# Side-chain swaps in a minibinder against a Halobacillus DUF3055 protein

The target was a DUF3055 family protein from Halobacillus.

Target sequence: MAERPFLEDFTQETSTRFVCFTAGSHRFELALMKADHFNNQTMVINLHKNRQALLDHETISKDGHLEHLFQLSAIEAEELRNYLPDLL

Starting binder sequence: DDEDEERVRRKIEKLGEVLGADVDYVVDDGGIRRLKVRQPADIDGLGVTVYQTISADARTADADAAADADDLLVRALVDLLPLVPKILLLQ

Backbone model:
Amino acid sequence: MAERPFLEDFTQETSTRFVCFTAGSHRFELALMKADHFNNQTMVINLHKNRQALLDHETISKDGHLEHLFQLSAIEAEELRNYLPDLL
Amino acid sequence: DDEDEERVRRKIEKLGEVLGADVDYVVDDGGIRRLKVRQPADIDGLGVTVYQTISADARTADADAAADADDLLVRALVDLLPLVPKILLLQ
Repeated sequence: MAERPFLEDFTQETSTRFVCFTAGSHRFELALMKADHFNNQTMVINLHKNRQALLDHETISKDGHLEHLFQLSAIEAEELRNYLPDLL
Repeated sequence: DDEDEERVRRKIEKLGEVLGADVDYVVDDGGIRRLKVRQPADIDGLGVTVYQTISADARTADADAAADADDLLVRALVDLLPLVPKILLLQ
């Protein structure tokens, strides 16, 4: 049979928070998932764009990072940058 | 409204059944709506059971939170549940 290892069933506990808000003419619908596997980062899932990324307070501050990850204008990304720190 | 809450509960629990997960719709003392989800999954021979607490308690930019929260929870089951095992496995 294949050489792939079989893993026994894991139990994994996660916590996901959904947030919907409007900034500019755009509506953000985000899922913010926390799990031990993510260490101190949060999996931020942009449901409207079908994009996700592990983020923390440092990575959300990087110039152009949110714009690129979620295909946002500078204005939209700045609005997201203002909301995310309290949600992480 | 208790009858609306029961209607939402039944819809969500049936939807979970269709998606292959056990879902419990819970409203706590503070009015926060949560889904407690037990999701077995099998990806490439890996058996994974995910216990997930999902909340959608408020919109940050909009005041009509209760109806929107239930809609967001339904969307979470449909859109997020298939992704969760893959997201956890890739990390």

All structures and outcomes here were computed, not measured, with each effect resting on how a predicted interface was rated.

## Leucine 80 to glutamine

Leu80, in the binder's second helix, lay against the target's Thr16 and Phe18. In the glutamine variant, the predicted hold on the target was far weaker, and no reliable binding arrangement emerged. A polar amide probably suited this largely nonpolar patch poorly. The starting sequence remained the working design.

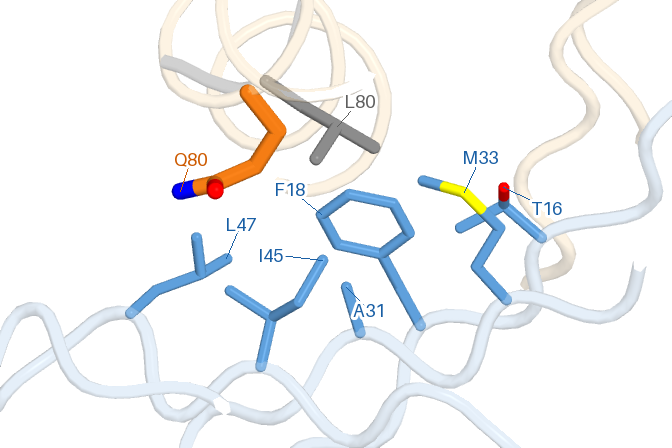
Leucine 80 to glutamine, overlaid on the earlier pose near target Thr16, Phe18 and Ala31, with the old side chain gray, the new one orange and target residues blue. Dashes in these pictures mark polar contacts in a single prediction; a bond that most other predictions lack is treated as absent in the text.

## Isoleucine 54 to asparagine

Ile54, in the binder's third strand, only grazed target Thr16. With asparagine present, the hold was predicted to loosen greatly, and the complex could not be modelled with confidence. So faint a contact hardly explained the loss. Isoleucine favors strands far more than asparagine does, so it may have supported the binder's own shape. Isoleucine stayed.

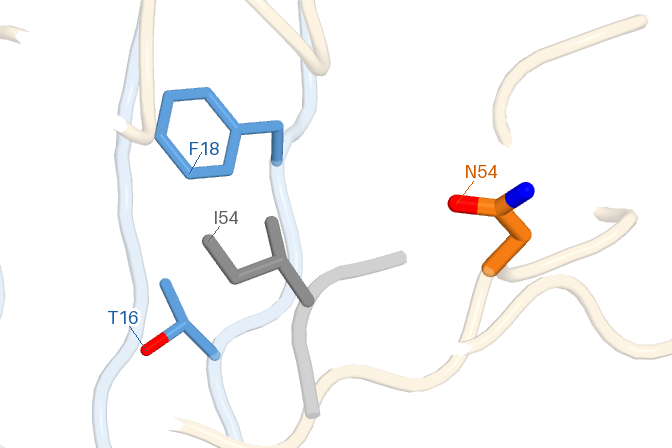
Isoleucine 54 to asparagine, overlaid on the earlier pose near target Thr16 and Phe18.

## Glutamine 52 to asparagine

On the same strand, binder Gln52 hydrogen-bonded to target Thr16. The swap to asparagine seemed to enhance predicted affinity. Asn52 bonded to target Thr14 as well as Thr16, including the latter's backbone. Shortening the side chain apparently placed its amide within reach of both threonines. This candidate became the working design.

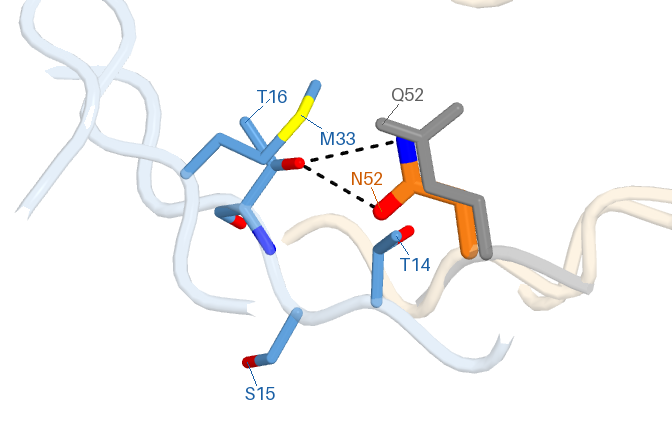
Glutamine 52 to asparagine, with target Thr14, Ser15 and Thr16.

## Leucine 88 to alanine

Near the end of the binder's second helix, Leu88 rested on target Gln12 and His37. In the alanine variant, the computed hold was much weaker, with no dependable pose. A methyl group was probably too small to fill the space between the target's strand and helix. Leucine was kept.

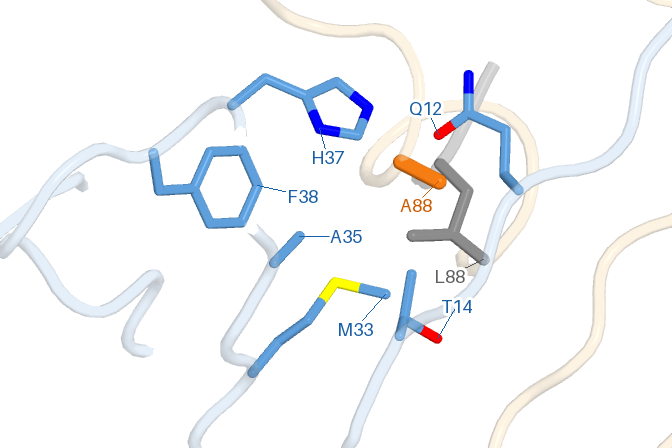
Leucine 88 to alanine, with target Gln12, His37 and Phe38.

## Asparagine 52 to serine, leucine 72 to methionine and leucine 80 to methionine

Binder Asn52 bridged target Thr14 and Thr16. On the helix, Leu72 touched target Phe18 and Cys20, and Leu80 touched Thr16 and Ala31. With all three swaps, the hold was expected to loosen sharply. Ser52 reached only Thr14, Met72 only Phe18, and Met80 only Thr16. Each position had lost a partner, so no single swap could be blamed, and none was adopted.

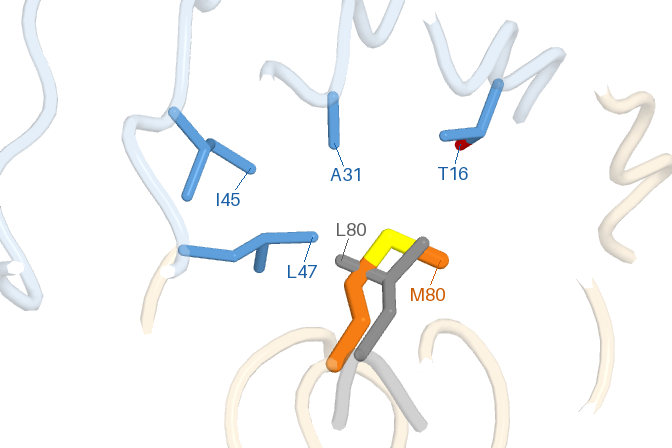
Leucine 80 to methionine, with target Thr16, Ala31, Ile45 and Leu47.

## Glycine 47 to arginine and leucine 88 to isoleucine

Gly47, in the binder's third strand, paired backbone to backbone with target Phe10, while Leu88 met Gln12 and His37. Together the swaps seemed to raise predicted affinity. Arg47 extended the pairing to target Glu8 and lay against Asp9, and Ile88 kept leucine's partners. The longer pairing beside acidic residues was a plausible cause, though neither swap was tested alone. Both entered the working design.

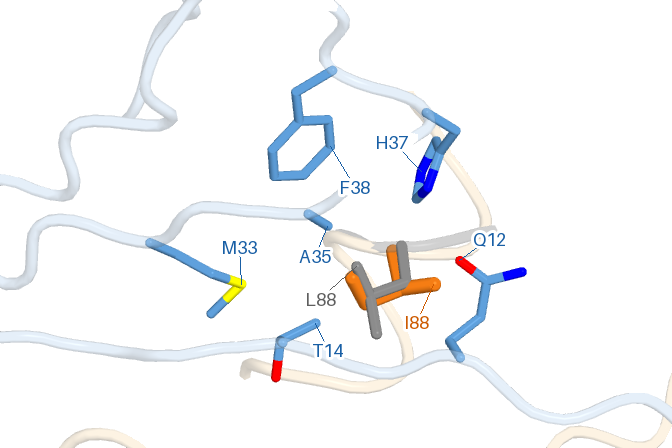
Leucine 88 to isoleucine, with target Gln12, His37 and Phe38.

## Aspartate 42 to glutamate

Asp42, in the binder's second strand, had no lasting contact with the target. In the glutamate variant, the predicted hold was essentially unchanged. Glu42 reached target Phe6, and binder Arg47 formed a salt bridge with target Asp9, but these peripheral contacts apparently added little. The working design kept aspartate.

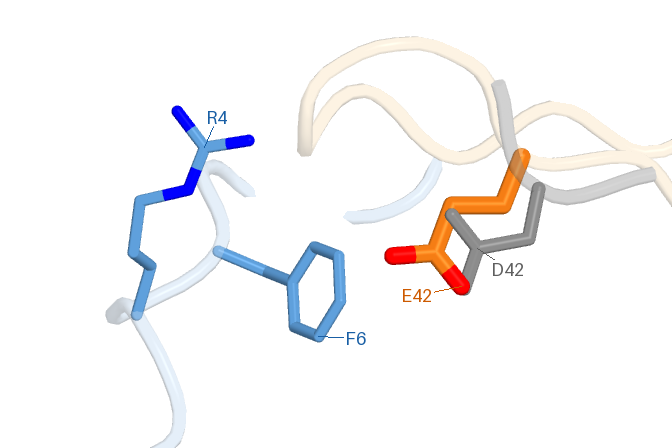
Aspartate 42 to glutamate, with target Arg4 and Phe6.

## Asparagine 52 to leucine, arginine 59 to tyrosine and isoleucine 88 to methionine

Binder Asn52 bonded to target Thr14 and Thr16, and Ile88 touched Gln12 and His37. Arg59, in a binder loop, paired with the backbone of target Cys20 and sat near the similarly charged Arg17. With these swaps, the hold was predicted to loosen drastically, leaving no trustworthy pose. Leucine's side chain could not replace asparagine's hydrogen bonds, but the other swaps may also have contributed. The candidate was dropped.

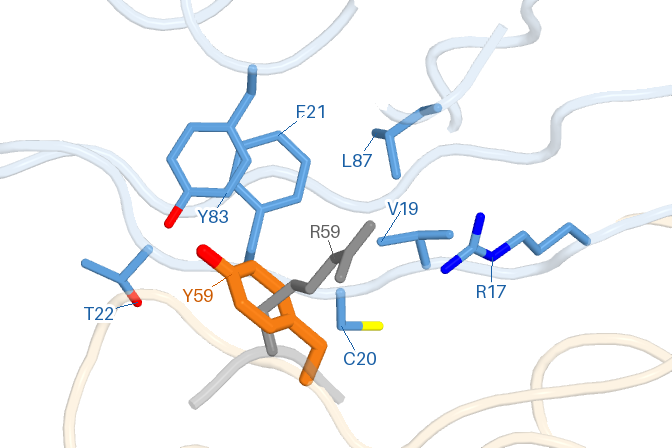
Arginine 59 to tyrosine, overlaid on the earlier pose near target Arg17, Val19 and Cys20.

## Serine 55 to tryptophan and leucine 89 to phenylalanine

Binder Ser55 paired through its backbone with target Thr16 and Phe18, and helical Leu89 brushed Phe10. The aromatic pair seemed to diminish predicted affinity. Trp55 kept the pairing and leaned on target Arg17, while Phe89 found no stable partner. These contacts did not clearly explain the decline, and neither swap was kept.

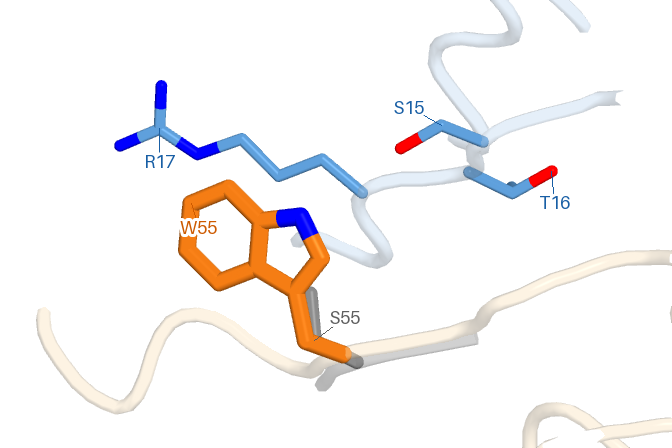
Serine 55 to tryptophan, with target Ser15, Thr16 and Arg17.

## Leucine 72 to phenylalanine

Binder Leu72 lay on target Phe18. In the phenylalanine variant, the modelled hold was weaker. The new ring still touched Phe18, but binder Arg75, about a helical turn away, no longer did. The ring may have fitted less well between helix and target than leucine, which remained.

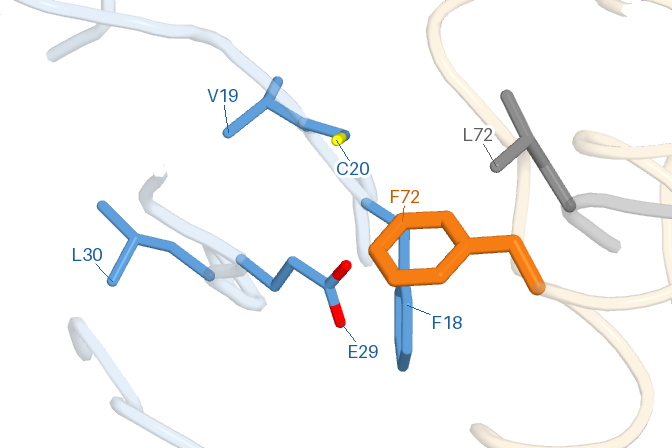
Leucine 72 to phenylalanine, with target Phe18, Cys20 and Glu29.

## Leucine 46 to arginine

At the start of the binder's third strand, Leu46 touched target Leu7. With arginine there, the hold was predicted to tighten. Arg46 kept that contact, lay along target Glu8 and formed a salt bridge with it, while binder Gly45 gained backbone pairing with Leu7. A long, positive side chain probably helped fasten the strand to this acidic stretch. The swap joined the working design.

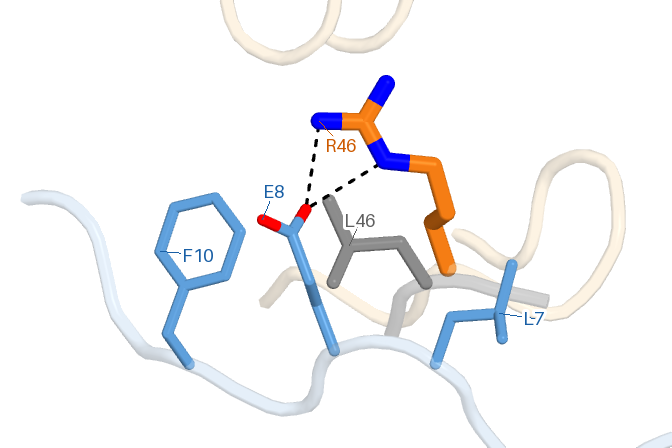
Leucine 46 to arginine, with target Leu7, Glu8 and Phe10.

## Serine 55 to aspartate, alanine 56 to valine and alanine 61 to serine

Binder Ser55 paired with target Thr16 and Phe18, Ala56 skimmed Phe18, and Ala61, in a loop, had no consistent contact. The combination seemed to enhance predicted affinity. Asp55 and Val56 kept the old contacts, and Ser61 grazed target Cys20. Elsewhere, binder Ile54 settled onto target Thr16, and Ala65 onto Cys20 and Phe21, although Leu72 left Phe18. The gain may have come from a better-seated loop, but could not be assigned to one swap. All three were carried forward.

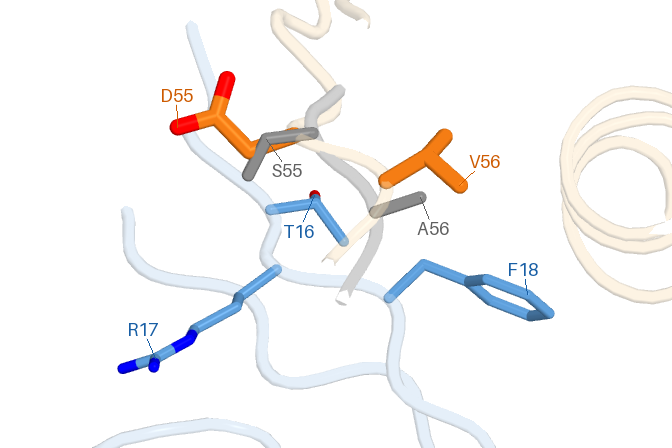
Serine 55 to aspartate and alanine 56 to valine, with target Thr16, Arg17 and Phe18.

## Isoleucine 54 to asparagine in the updated design

Binder Ile54 now rested against target Thr16. In the asparagine variant, the predicted hold was again far weaker. Asn54 touched Phe18 instead, and binder Ala65 lost target Cys20, Phe21 and Arg27. The same result in two backgrounds suggested that the strand relied on a nonpolar, branched residue here. Isoleucine was retained.

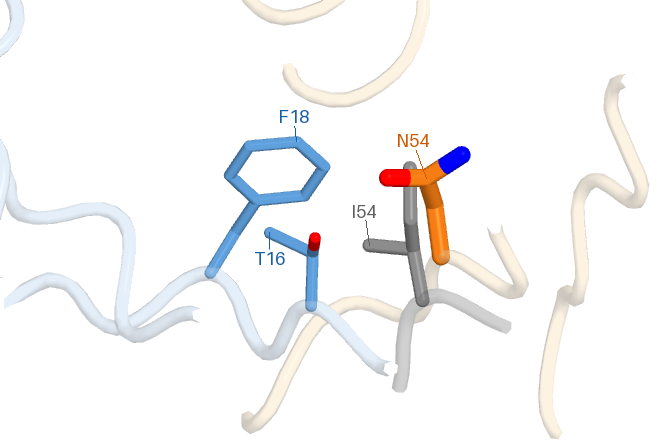
Isoleucine 54 to asparagine, with target Thr16 and Phe18.

## Aspartate 55 to glutamate

Binder Asp55 made backbone hydrogen bonds with target Thr16 and Phe18. With glutamate in its place, the hold was expected to loosen. Those bonds survived, but binder Ile54 left target Thr16, and Gly45 lost its pairing with Leu7. Since the charge was the same, the extra length may have unsettled the strand. Aspartate stayed.

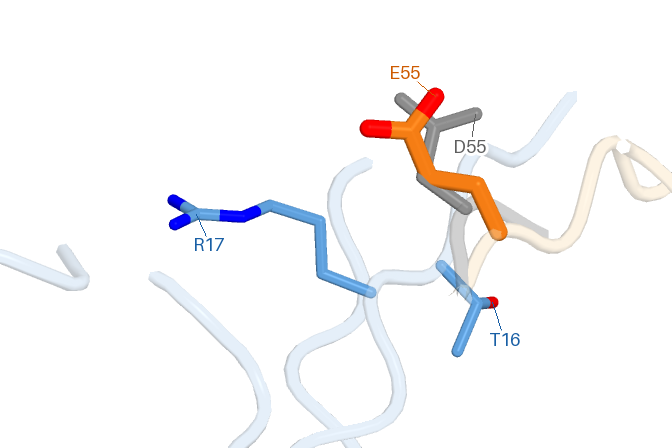
Aspartate 55 to glutamate, with target Thr16 and Arg17.

## Arginine 46 to asparagine, valine 50 to asparagine and leucine 80 to tyrosine

Binder Arg46 formed a salt bridge with target Glu8, Val50 lightly touched Gln12 and Thr14, and Leu80 rested on Ala31. These swaps seemed to lower predicted affinity. Asn46 bonded to the backbone of Glu8, and Asn50 to Thr14. Tyr80 bonded to Thr16 and spread over target Phe18, Ala31, Met33, Ile45 and Leu47. Losing the salt bridge and binder Ala65's contacts may have outweighed these additions. The working design was unchanged.

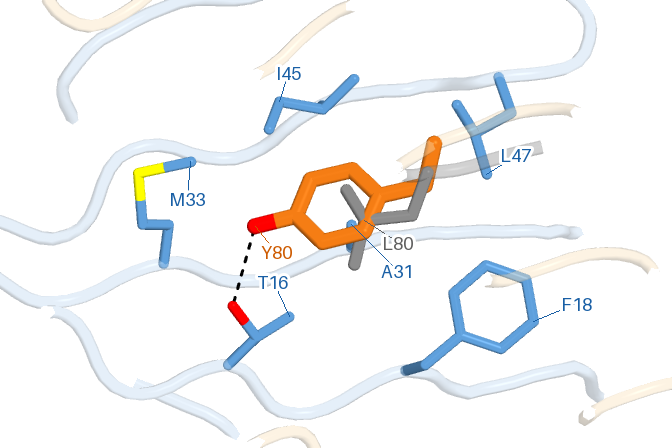
Leucine 80 to tyrosine, with target Thr16, Phe18, Ala31, Met33, Ile45 and Leu47.

## Glycine 45 to leucine, aspartate 55 to serine and glutamine 91 to aspartate

Binder Gly45 paired with target Leu7, Asp55 paired with Thr16 and Phe18, and the terminal Gln91 lay on Phe38 and Met43. In this variant, the computed hold was weaker. Both pairings persisted and Leu45 added packing on Leu7, but Asp91 merely brushed target His37. Binder Ile54 and Ala65 also lost packing. A short, charged residue may have suited the nonpolar patch poorly, though its effect was not isolated. The candidate was set aside.

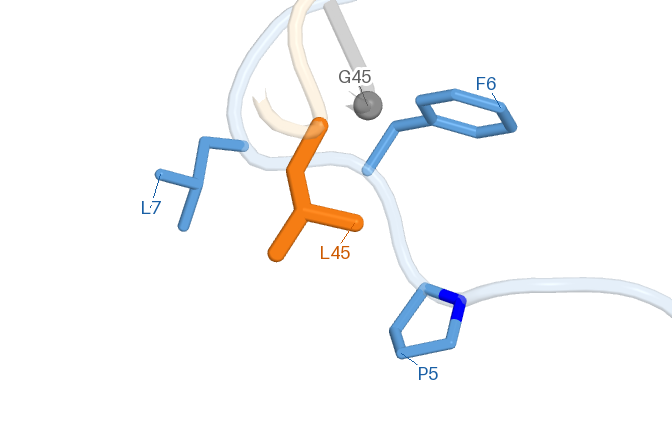
Glycine 45 to leucine, with target Pro5, Phe6 and Leu7.

## Arginine 46 to threonine

Binder Arg46 ran alongside target Glu8 and paired with its charge. With threonine present, the hold was predicted to loosen greatly. Thr46 touched Glu8 and Phe10 but could form no salt bridge, and the distant binder Ala65 again lost its contacts. This single swap supported the inference that arginine's charge and reach mattered. Arginine remained.

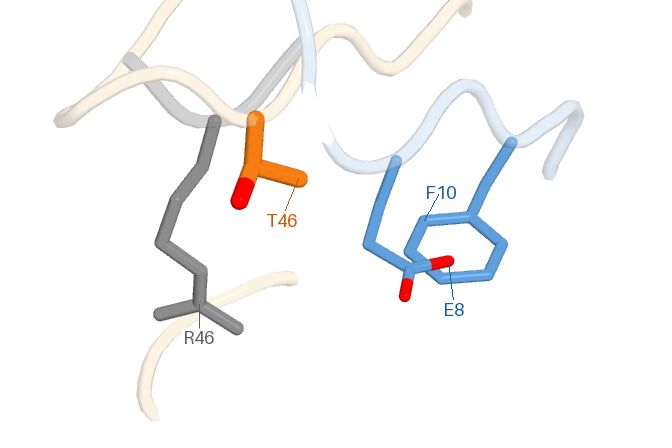
Arginine 46 to threonine, with target Glu8 and Phe10.

## Arginine 46 to leucine, arginine 59 to leucine and leucine 72 to isoleucine

Binder Arg46 engaged target Glu8, Arg59 sat near Arg17, and Leu72 touched Cys20. The swaps seemed to diminish predicted affinity sharply. Leu59 removed a pairing of like charges and reached target Phe18, but Leu46 had no steady partner and Ile72 only skimmed Arg27. The missing salt bridge was a likely contributor, given the earlier results at position 46. None of the swaps was adopted.

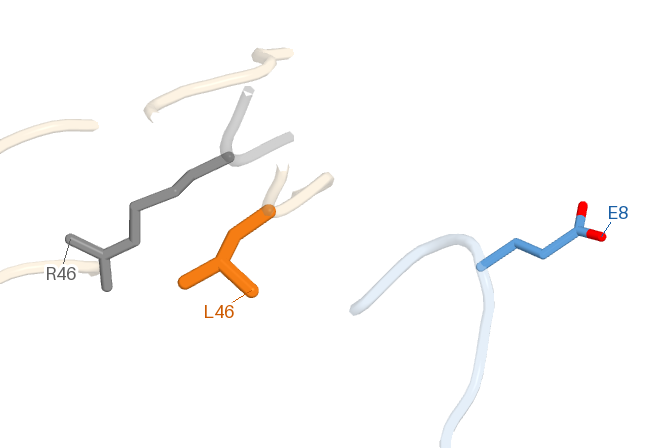
Arginine 46 to leucine, with target Glu8.

## Arginine 47 to tyrosine and alanine 76 to methionine

Binder Arg47 touched target Phe6, formed a salt bridge with Asp9 and paired with the backbones of Glu8 and Phe10. Helical Ala76 lay on target Phe18. In this variant, the predicted hold was far weaker. Tyr47 lost Phe6, the salt bridge and the Glu8 pairing. Met76 spread over target Phe18, Cys20, Glu29 and Leu47, while binder Asp55 lost its pairing with Phe18. Lost charge, crowding or both may have frayed the strand's ends. Neither swap was kept.

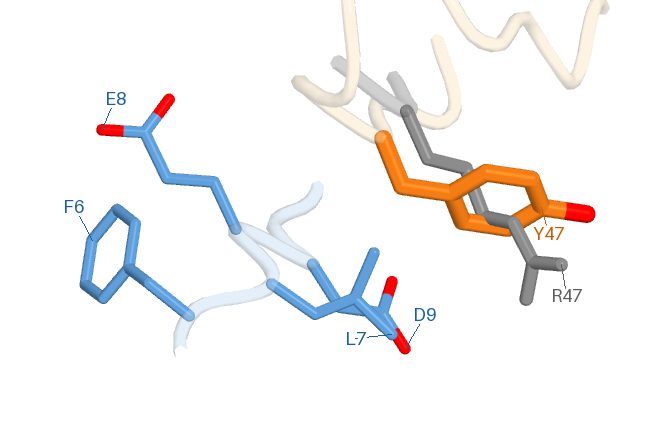
Arginine 47 to tyrosine, with target Phe6, Leu7, Glu8 and Asp9.

## The resulting design

The best design overall carried leucine 46 to arginine, glycine 47 to arginine, glutamine 52 to asparagine, serine 55 to aspartate, alanine 56 to valine, alanine 61 to serine and leucine 88 to isoleucine. Its interface was modelled with confidence, and its predicted binding was far better than that of the starting design.

Final binder sequence: DDEDEERVRRKIEKLGEVLGADVDYVVDDGGIRRLKVRQPADIDGRRVTVYNTIDVDARTSDADAAADADDLLVRALVDLLPLVPKIILLQ

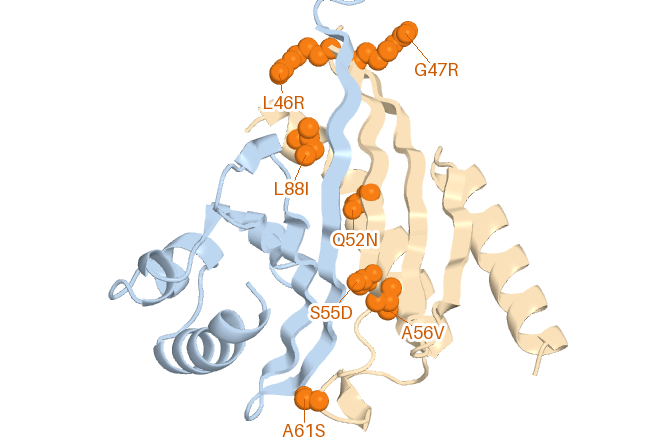
The whole final complex, with the target pale blue, the binder pale orange and side chains that differ from the start as orange spheres.

## What the target wanted from a binder

The predictions favored a long binder strand paired backbone to backbone with the target from Leu7 to Phe18. Along it, they favored arginines at binder positions 46 and 47 facing target Glu8 and Asp9, with the clearest evidence at 46. Position 52 did best with a short amide bridging target Thr14 and Thr16, position 54 with nonpolar isoleucine, and position 55 with aspartate rather than glutamate. Beyond the strand, binder Ala65 resting on target Cys20 and Phe21 accompanied the best predictions.

On the binder's helix, the predictions favored medium-sized aliphatic residues: leucine at 72 near target Cys20, leucine at 80 over Ala31, and isoleucine or leucine at 88 near Gln12 and His37. They disfavored a neutral residue at 46, a polar amide at 54 or 80, alanine at 88 and phenylalanine at 72. Extra contacts were no guarantee of improvement, since candidates with tyrosine at 80 or methionine at 76, each alongside other swaps, touched more of the target at those positions yet were predicted to bind less well.